# Antibody substitutions against a Geodermatophilus formamidopyrimidine-DNA glycosylase

A phenylalanine on a loop, flanked by glycines, is the most distinctive residue of this site on Geodermatophilus formamidopyrimidine-DNA glycosylase. The binder is an antibody Fv. Every structure and binding effect described here is computed, and however believable, none has been measured.

Target, possibly a single domain: MSDTGELAALVGVAPDVLVRALGDAWTEVAGPVHERWFVSGRPAQVAVGWDGFGFTLARPEPRWSGPAELVWEFVADRRFSSDDVLYERAGLAEAAEEVARKRRRSFRWCPVCRQVNAREHVHDNTGLCMPCVERYLGIQH

Starting antibody: VH: QVQLVQSGAEVKKPGSSVKVSCKASGGSFSRSQIIWVRQAPGQGLEWMGRIVPVLGATNYAQKFQGRVTITADKSTTTAYMELSSLRSEDTAVYYCARYSVTSSGEPSLDWGQGTLVTVSS VL: DIQMTQSPSTLSASVGDRVTITCRASQSIRKVLAWYQQKPGKAPKLLIYKASILQSGVPSRFSGSGSGTEFTLTISSLQPDDFATYYCQQLYTPPATFGQGTKLEIK

Predicted starting complex, target first:
């Protein structure tokens, strides 16, 4: 079962219903330990947490805790339940889009690879995405 | 305040079916799921399945897959659990429970009074 | 299915004792775990959710800890009302399996 399918099953809806309400391309990630966390988008733009009783809509704010360890952190927007996906769909979809919009404000352009990158994948001092920095730094090793 | 009232005790023959009802007084099926748990005499709790009543979505424990059917009727705020092909080891008290979440995120958990189902040959 | 194993099966203790009940999951469930208290003839009562968060109205002598595969419920100073059977339940993925229970008896 895909991670989109897994989240849809936790909510209790068909995968296409989940996608219309909250976003597509879901991936389970190791977020804060109190929930199961899923993120939508590449780069991730929306997060949903499951705690066994209900769901949390959140904005992903991942950060590096060391040279190779990405730590997922989330800013909670609201709690919701399975039936909100059906009966509060428009409001929930609007909330998810606003979360995504806020997250995208942190995205940056890399002038070397000419792609938009999530902030955590951009080197603070050069403005290059981390793959481009690593390629450049490997030359100077 | 939500109260869950279950149907009365039943005595069944092996090979038959039982359908236990669980009515939510106060009309509260929104923002919740109904789970079914059983407990054989002197034994522990066993999760059977759940339904999201508003959506009709179900999950069943593998042990009961193919024998259990959980349904809900929104107009009467009643959930049902039907267990078929009964055996003596299905003798148990069957509970429904309503799991919901408050706006603060704290769980709210309400249990039915339990329904004794006795399967005897 | 995720198997939940509790130990001990039975625990004898006196009022005032500190008691610890252990629950082990067959695979990581992170902290998506609940603890319940059940007295004879009654439905279970939720004590703790998310492994460590105390439900409203539950006395502060109850606490929970753990993450991943190993979890504990602790009663810091046992009271007469605490003699009951205790269950853990994983809520990480369906089926939301219970442990087999720990009966806490008066010594």
């Amino acid at each position: 079962m895909s991670d989109t399918g897994e989240l849809a099953a936790l909510v209790g809806v068909a995968p296409d219903v989940l996608v219309r309400a909250l976003g597509d391309a879901w991936t389970e990630v190791a977020g804060p330990v109190h929930e199961r966390w899923f993120v939508s988008g590449r780069p991730a733009q929306v997060a949903v947490g499951w705690d066994g009783f209900g769901f949390t809509l959140a904005r992903p704010e991942p950060r590096w805790s060391g040279p190779a360890e990405l730590v997922w952190e989330f800013v909670a927007d609201r709690r919701f339940s399975s039936d909100d996906v059906l009966y509060e769909r428009a409001g929930l979809a609007e909330a998810a889009e606003e979360v995504a919009r806020k997250r995208r404000r942190s995205f940056r352009w890399c002038p070397v690879c000419r792609q938009v990158n999530a902030r955590e994948h951009v080197h603070d001092n050069t403005g290059l995405c981390m793959p481009c920095v690593e390629r450049y730094l490997g030359i100077q090793h | 305040q939500v109260q869950l009232v279950q149907s009365g005790a039943e005595v069944k023959k092996p090979g038959s079916s039982v359908k236990v009802s669980c009515k939510a007084s106060g009309g509260s099926f929104s923002r919740s799921q109904i789970i079914w748990v059983r407990q054989a005499p002197g034994q522990g709790l066993e999760w059977m399945g759940r339904i999201v009543p508003v959506l009709g979505a179900t999950n069943y424990a593998q042990k009961f897959q193919g024998r259990v059917t959980i349904t809900a009727d929104k107009s009467t705020t009643t959930a049902y659990m039907e267990l078929s092909s009964l055996r003596s080891e299905d003798t148990a008290v069957y509970y429904c429970a309503r799991y919901s979440v408050t706006s603060s995120g704290e769980p709210s958990l309400d249990w039915g009074q339990g329904t004794l189902v006795t399967v005897s040959s | 299915d995720i198997q939940m194993t509790q130990s001990p099966s039975t625990l004898s203790a006196s009022v005032g004792d500190r008691v610890t009940i252990t629950c082990r999951a067959s695979q990581s469930i992170r902290k998506v775990l609940a603890w319940y208290q059940q007295k004879p003839g009654k439905a279970p009562k939720l004590l703790i959710y998310k492994a460590s968060i105390l439900q409203s109205g539950v006395p502060s002598r109850f606490s929970g800890s753990g993450s991943g595969t190993e979890f504990t419920l602790t009663i810091s100073s046992l009271q007469p009302d605490d003699f009951a059977t205790y269950y853990c339940q994983q809520l990480y993925t369906p089926p939301a399996t219970f442990g087999q229970g720990t009966k806490l008896e008066i010594k």

Numbering runs sequentially along each chain. Antibody residues are marked heavy-chain or light-chain, and all others belong to the target. Each mutant is made from and compared with the current lead, initially the starting antibody.

## Heavy-chain R31N

Heavy-chain R31, in CDR-H1, rests against S81, forms a salt bridge with D84 and hydrogen-bonds to D83 through its backbone. What happens with a neutral asparagine?

Predicted binding is about the same. Asparagine keeps the backbone bond and trades the salt bridge for a hydrogen bond to S81, which may compensate.

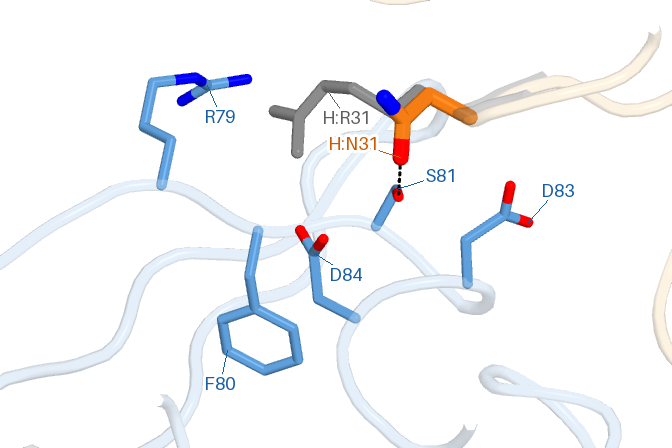
Heavy-chain R31N beside S81, D83 and D84, with the old side chain gray, the new one orange and target residues blue. Throughout, dashed lines are the polar contacts of just the one model drawn; a bond that most other predictions lack is treated as absent in the text.

## Light-chain T93S

Light-chain T93, in CDR-L3, only grazes E6 and R36. Does removing its methyl group matter?

The model sees no real change. Serine brushes the same residues, so the methyl probably contributes little.

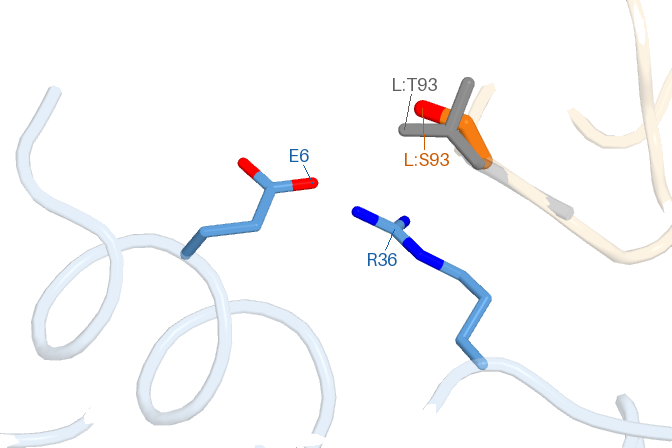
Light-chain T93S with E6 and R36.

## Light-chain Y92F

Light-chain Y92, in CDR-L3, lies against R36, bonds to it through the backbone and also hydrogen-bonds to E28. How does the ring fare without its hydroxyl?

The mutant is about as likely to bind, by the model. Phenylalanine loses the E28 bond, keeps the R36 contacts and adds a backbone bond to W50. The hydroxyl appears dispensable.

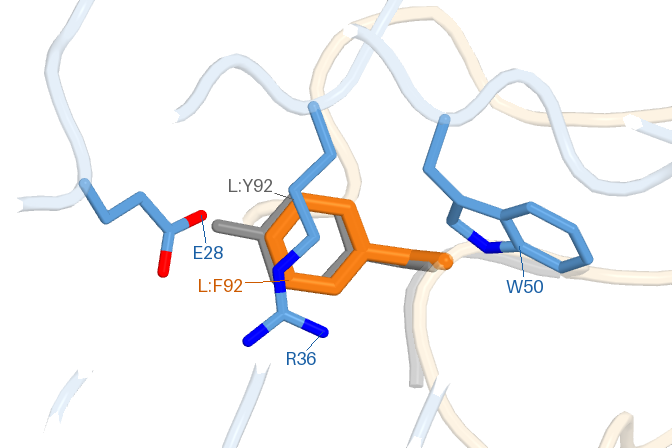
Light-chain Y92F with E28, R36 and W50.

## Light-chain L91V

Light-chain L91, also in CDR-L3, nestles against G52 and F53 while its backbone hydrogen-bonds to W50. What does the shorter valine do?

Predicted binding holds steady. Valine still reaches G52 and F53, which apparently suffices, although the W50 bond disappears along with the bond from light-chain Y92 to E28.

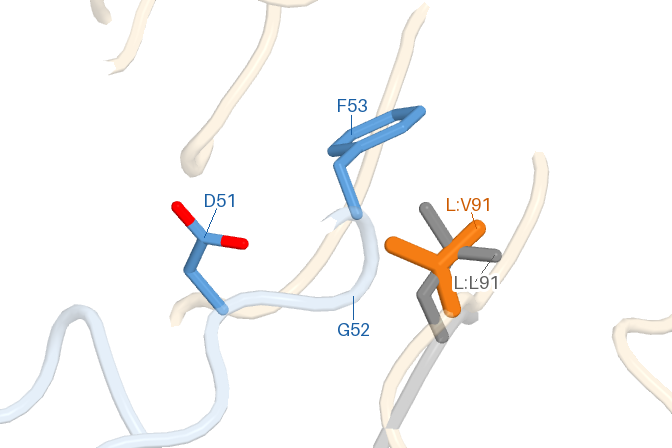
Light-chain L91V with D51, G52 and F53.

## Light-chain L91I

What if the same leucine, against G52 and F53 and bonded to W50, becomes its isomer isoleucine?

This substitution is predicted to weaken binding greatly. Isoleucine keeps the local contacts, but heavy-chain L55 loses S82 and D83, and heavy-chain R31 leaves S81 and gains a salt bridge with E88. The contacts do not clearly explain the loss, nor does branching near the backbone, which valine shares.

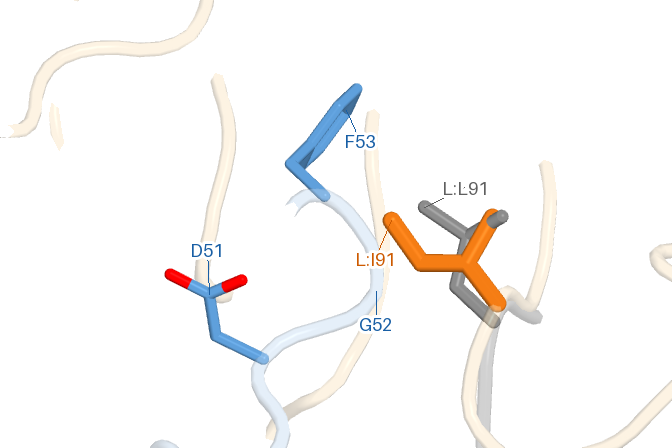
Light-chain L91I with D51, G52 and F53.

## Light-chain K50Y

Light-chain K50, in CDR-L2, lies against H34 and D51 and forms salt bridges with E35 and D51. How does tyrosine compare?

The mutant is far less likely to bind, by the model, which finds no reliable placement for it. A bulky neutral ring probably cannot replace a positive charge between these acidic residues.

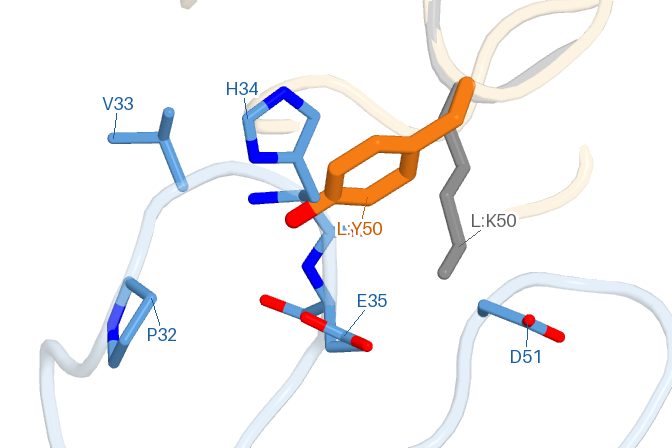
Light-chain K50Y laid onto the earlier design's pose, with H34, E35 and D51.

## Light-chain R30F

Light-chain R30, in CDR-L1, touches A30 and V33 and hydrogen-bonds to the backbones of G31, P32 and E35. What follows when phenylalanine takes its place?

Predicted binding hardly moves. Only the V33 contact remains. Nonpolar packing may offset the lost bonds, or water may satisfy those backbone groups equally well.

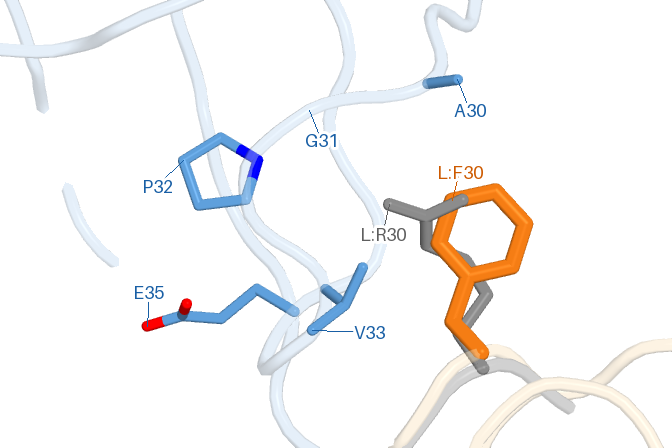
Light-chain R30F with A30, G31, P32, V33 and E35.

## Heavy-chain R50Y

Heavy-chain R50, in CDR-H2, hydrogen-bonds to the backbone of L10. What is the effect of tyrosine here?

The substitution is predicted to weaken binding sharply, and the modelled binding arrangement becomes uncertain. Arginine's long, flexible hydrogen-bond donor may suit this helix backbone in a way that a rigid ring cannot.

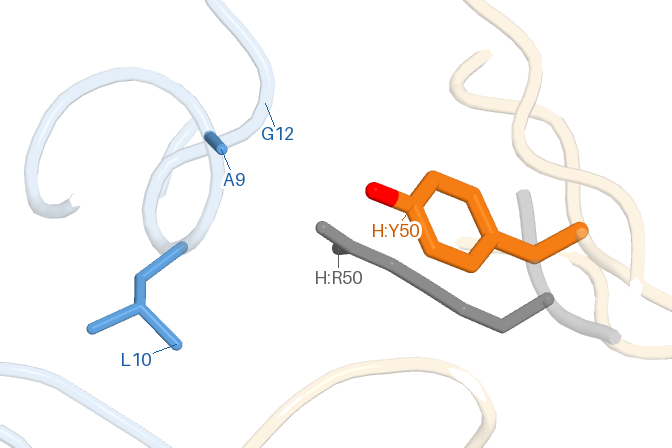
Heavy-chain R50Y with A9, L10 and G12.

## Light-chain T93H

Light-chain T93 makes only glancing contact with E6 and R36. What does the larger histidine bring?

There is no appreciable change in predicted binding. Histidine hydrogen-bonds to E6 and light-chain P94 meets L10, while light-chain Y92 loses its E28 bond. As with serine, the position seems permissive.

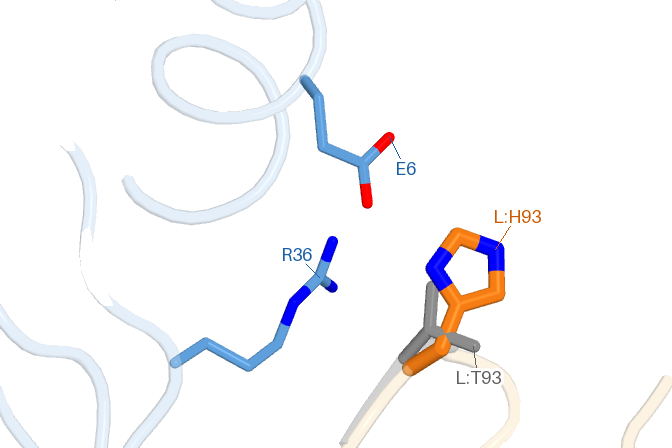
Light-chain T93H with E6 and R36.

## Light-chain Y92R

Light-chain Y92 leans on R36 and hydrogen-bonds to it and to E28. How does arginine fare there?

By the model, binding becomes much less likely, and no dependable complex emerges. Since phenylalanine is tolerated, the likely causes are the missing aromatic ring and a positive charge placed beside R36.

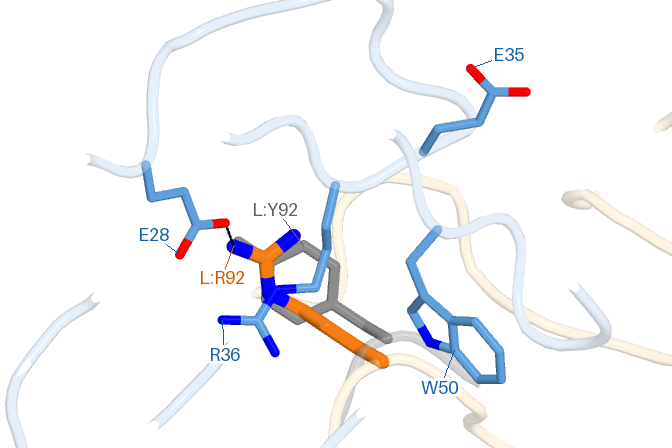
Light-chain Y92R with E28, E35, R36 and W50.

## Heavy-chain S32D

Heavy-chain S32, in CDR-H1, has no consistent contact with the target. What does an aspartate change?

It is predicted to weaken binding. The aspartate just reaches D83, so like charges may repel. Nearby, heavy-chain R31 shifts its packing from S81 to D83, and heavy-chain L55 loses S82 and D83.

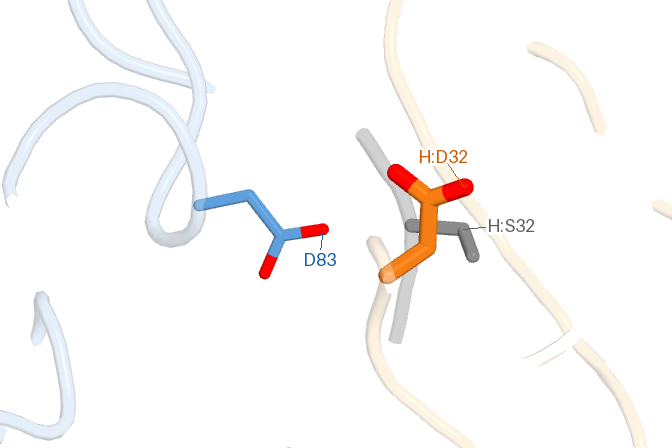
Heavy-chain S32D with D83.

## Heavy-chain L55Y

Heavy-chain L55, in CDR-H2, sits against S82, D83 and L86. What happens when it becomes tyrosine?

The substitution is predicted to strengthen binding, and this mutant becomes the current lead. Tyrosine keeps L86 but leaves S82 and D83 for G12, V13 and A14. Its broad ring plausibly suits this largely nonpolar surface. Heavy-chain V54 also gains L86 and light-chain L46 meets F53, while heavy-chain R31 loses S81.

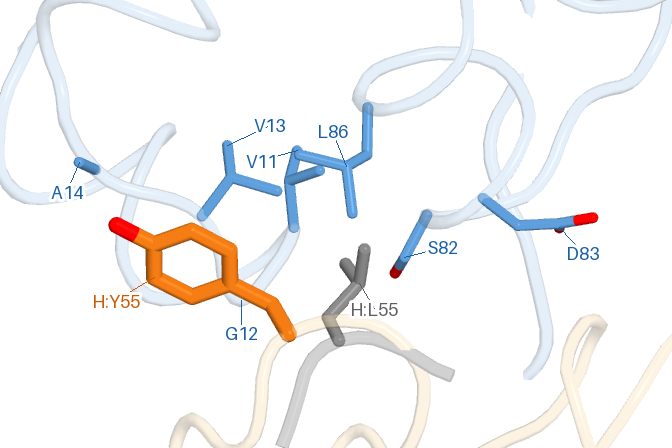
Heavy-chain L55Y with G12, V13, A14, S82, D83 and L86.

## Heavy-chain S100A

Heavy-chain S100, in CDR-H3, skims F53. With heavy-chain L55Y now in place, what does alanine do?

The model rates the two about equally likely to bind. Alanine also skims F53, suggesting that the hydroxyl does little, and heavy-chain R31 regains S81.

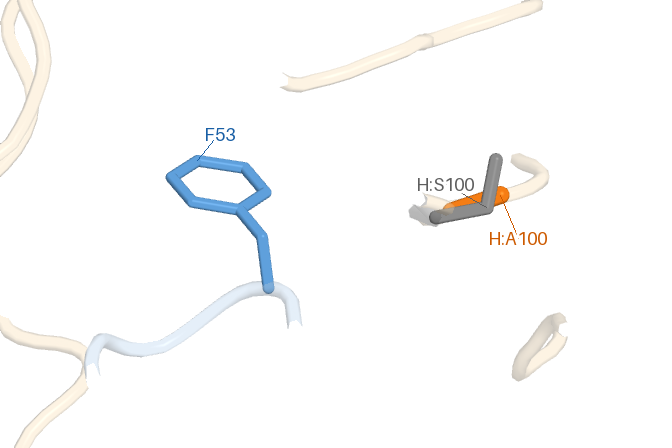
Heavy-chain S100A with F53.

## Heavy-chain V54T

In the current lead, heavy-chain V54 of CDR-H2 touches S82, D83, L86 and Y87. How does the similarly shaped but polar threonine compare?

Predicted binding stays level. Threonine retains only D83, and heavy-chain R50 loses its L10 bond. However, heavy-chain Y55 gains a bond to the A14 backbone and light-chain K50 is no longer near the like-charged R79, so the changes may cancel.

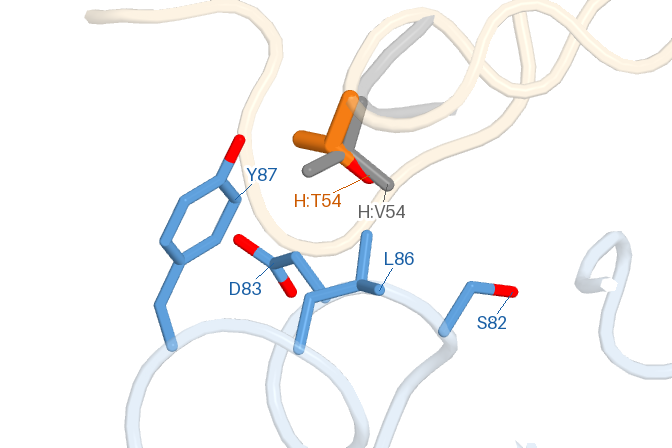
Heavy-chain V54T with S82, D83, L86 and Y87.

## Heavy-chain P107K

Heavy-chain P107, in CDR-H3, presses against F53. What is the result of putting lysine there?

A large weakening of binding is predicted. Lysine still touches F53, but hydrogen bonds vanish from heavy-chain K74 to Y87 and from light-chain R30 to the E35 backbone. Proline may hold the loop in shape, and a charge may be costly in these nonpolar surroundings.

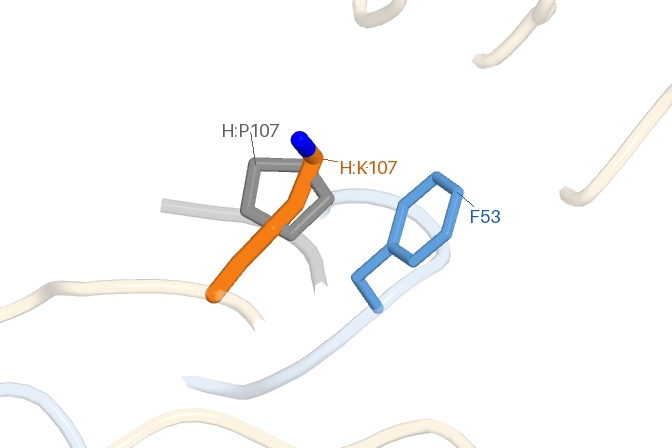
Heavy-chain P107K with F53.

## Light-chain S52D

Light-chain S52, in CDR-L2, makes no lasting target contact. What does an aspartate change here?

The mutant is more likely to bind, by the model, and becomes the current lead, carrying heavy-chain L55Y with it. The aspartate hydrogen-bonds to H34. Its carboxylate probably offers the histidine a better acceptor, with more reach than serine.

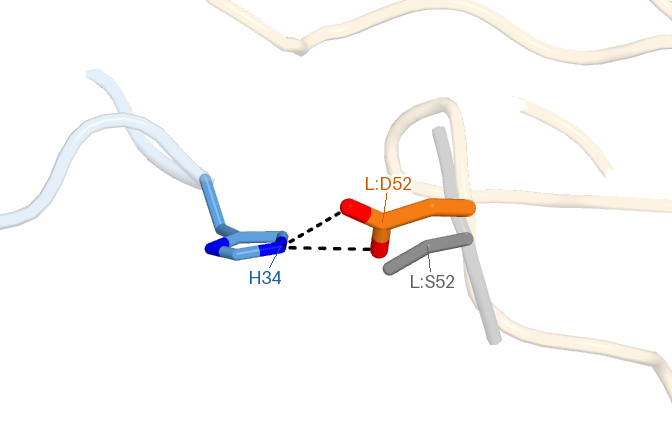
Light-chain S52D with H34.

## Light-chain D52P

Light-chain D52 now hydrogen-bonds to H34. How does proline do in its place?

Proline is predicted to weaken binding, so the aspartate stays. The new side chain only brushes H34, and heavy-chain Y55 loses L86. Proline's inability to make the H34 bond is the likely reason, though it may also strain the loop.

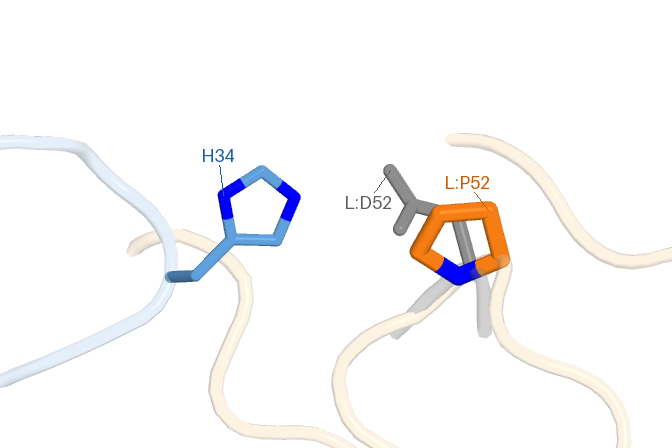
Light-chain D52P with H34.

## The resulting antibody

The best design overall is heavy-chain L55Y + light-chain S52D. By the model, it is far more likely to bind than the starting antibody, and its interface is predicted with confidence.

Final antibody: VH: QVQLVQSGAEVKKPGSSVKVSCKASGGSFSRSQIIWVRQAPGQGLEWMGRIVPVYGATNYAQKFQGRVTITADKSTTTAYMELSSLRSEDTAVYYCARYSVTSSGEPSLDWGQGTLVTVSS VL: DIQMTQSPSTLSASVGDRVTITCRASQSIRKVLAWYQQKPGKAPKLLIYKADILQSGVPSRFSGSGSGTEFTLTISSLQPDDFATYYCQQLYTPPATFGQGTKLEIK

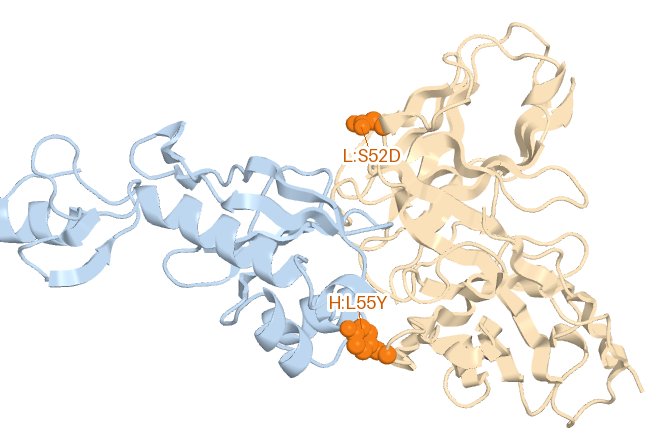
The whole final complex, with the target pale blue, the antibody pale orange and the side chains that differ from the start as orange spheres.

## What this target wants

The predictions favor nonpolar surroundings for F53, supplied by heavy-chain Y99, V101, P107 and L109 and light-chain A34, L46, Y49 and L91. Heavy-chain 107 prefers proline to lysine, and light-chain 91 accepts leucine or valine but not isoleucine.

They also favor tyrosine at heavy-chain 55, finally lying against G12, V13, V17 and L86, and an aromatic ring at light-chain 92 against R36. The preferred charged residues are light-chain K50 for E35 and D51, light-chain D52 for H34, and heavy-chain R50 for the backbone around A9 and L10.

Heavy-chain 31, 54 and 100 and light-chain 30 and 93 tolerate the substitutions tried. The model disfavors an acid at heavy-chain 32 near D83, arginine at light-chain 92, proline at light-chain 52 and tyrosine at position 50 of either chain.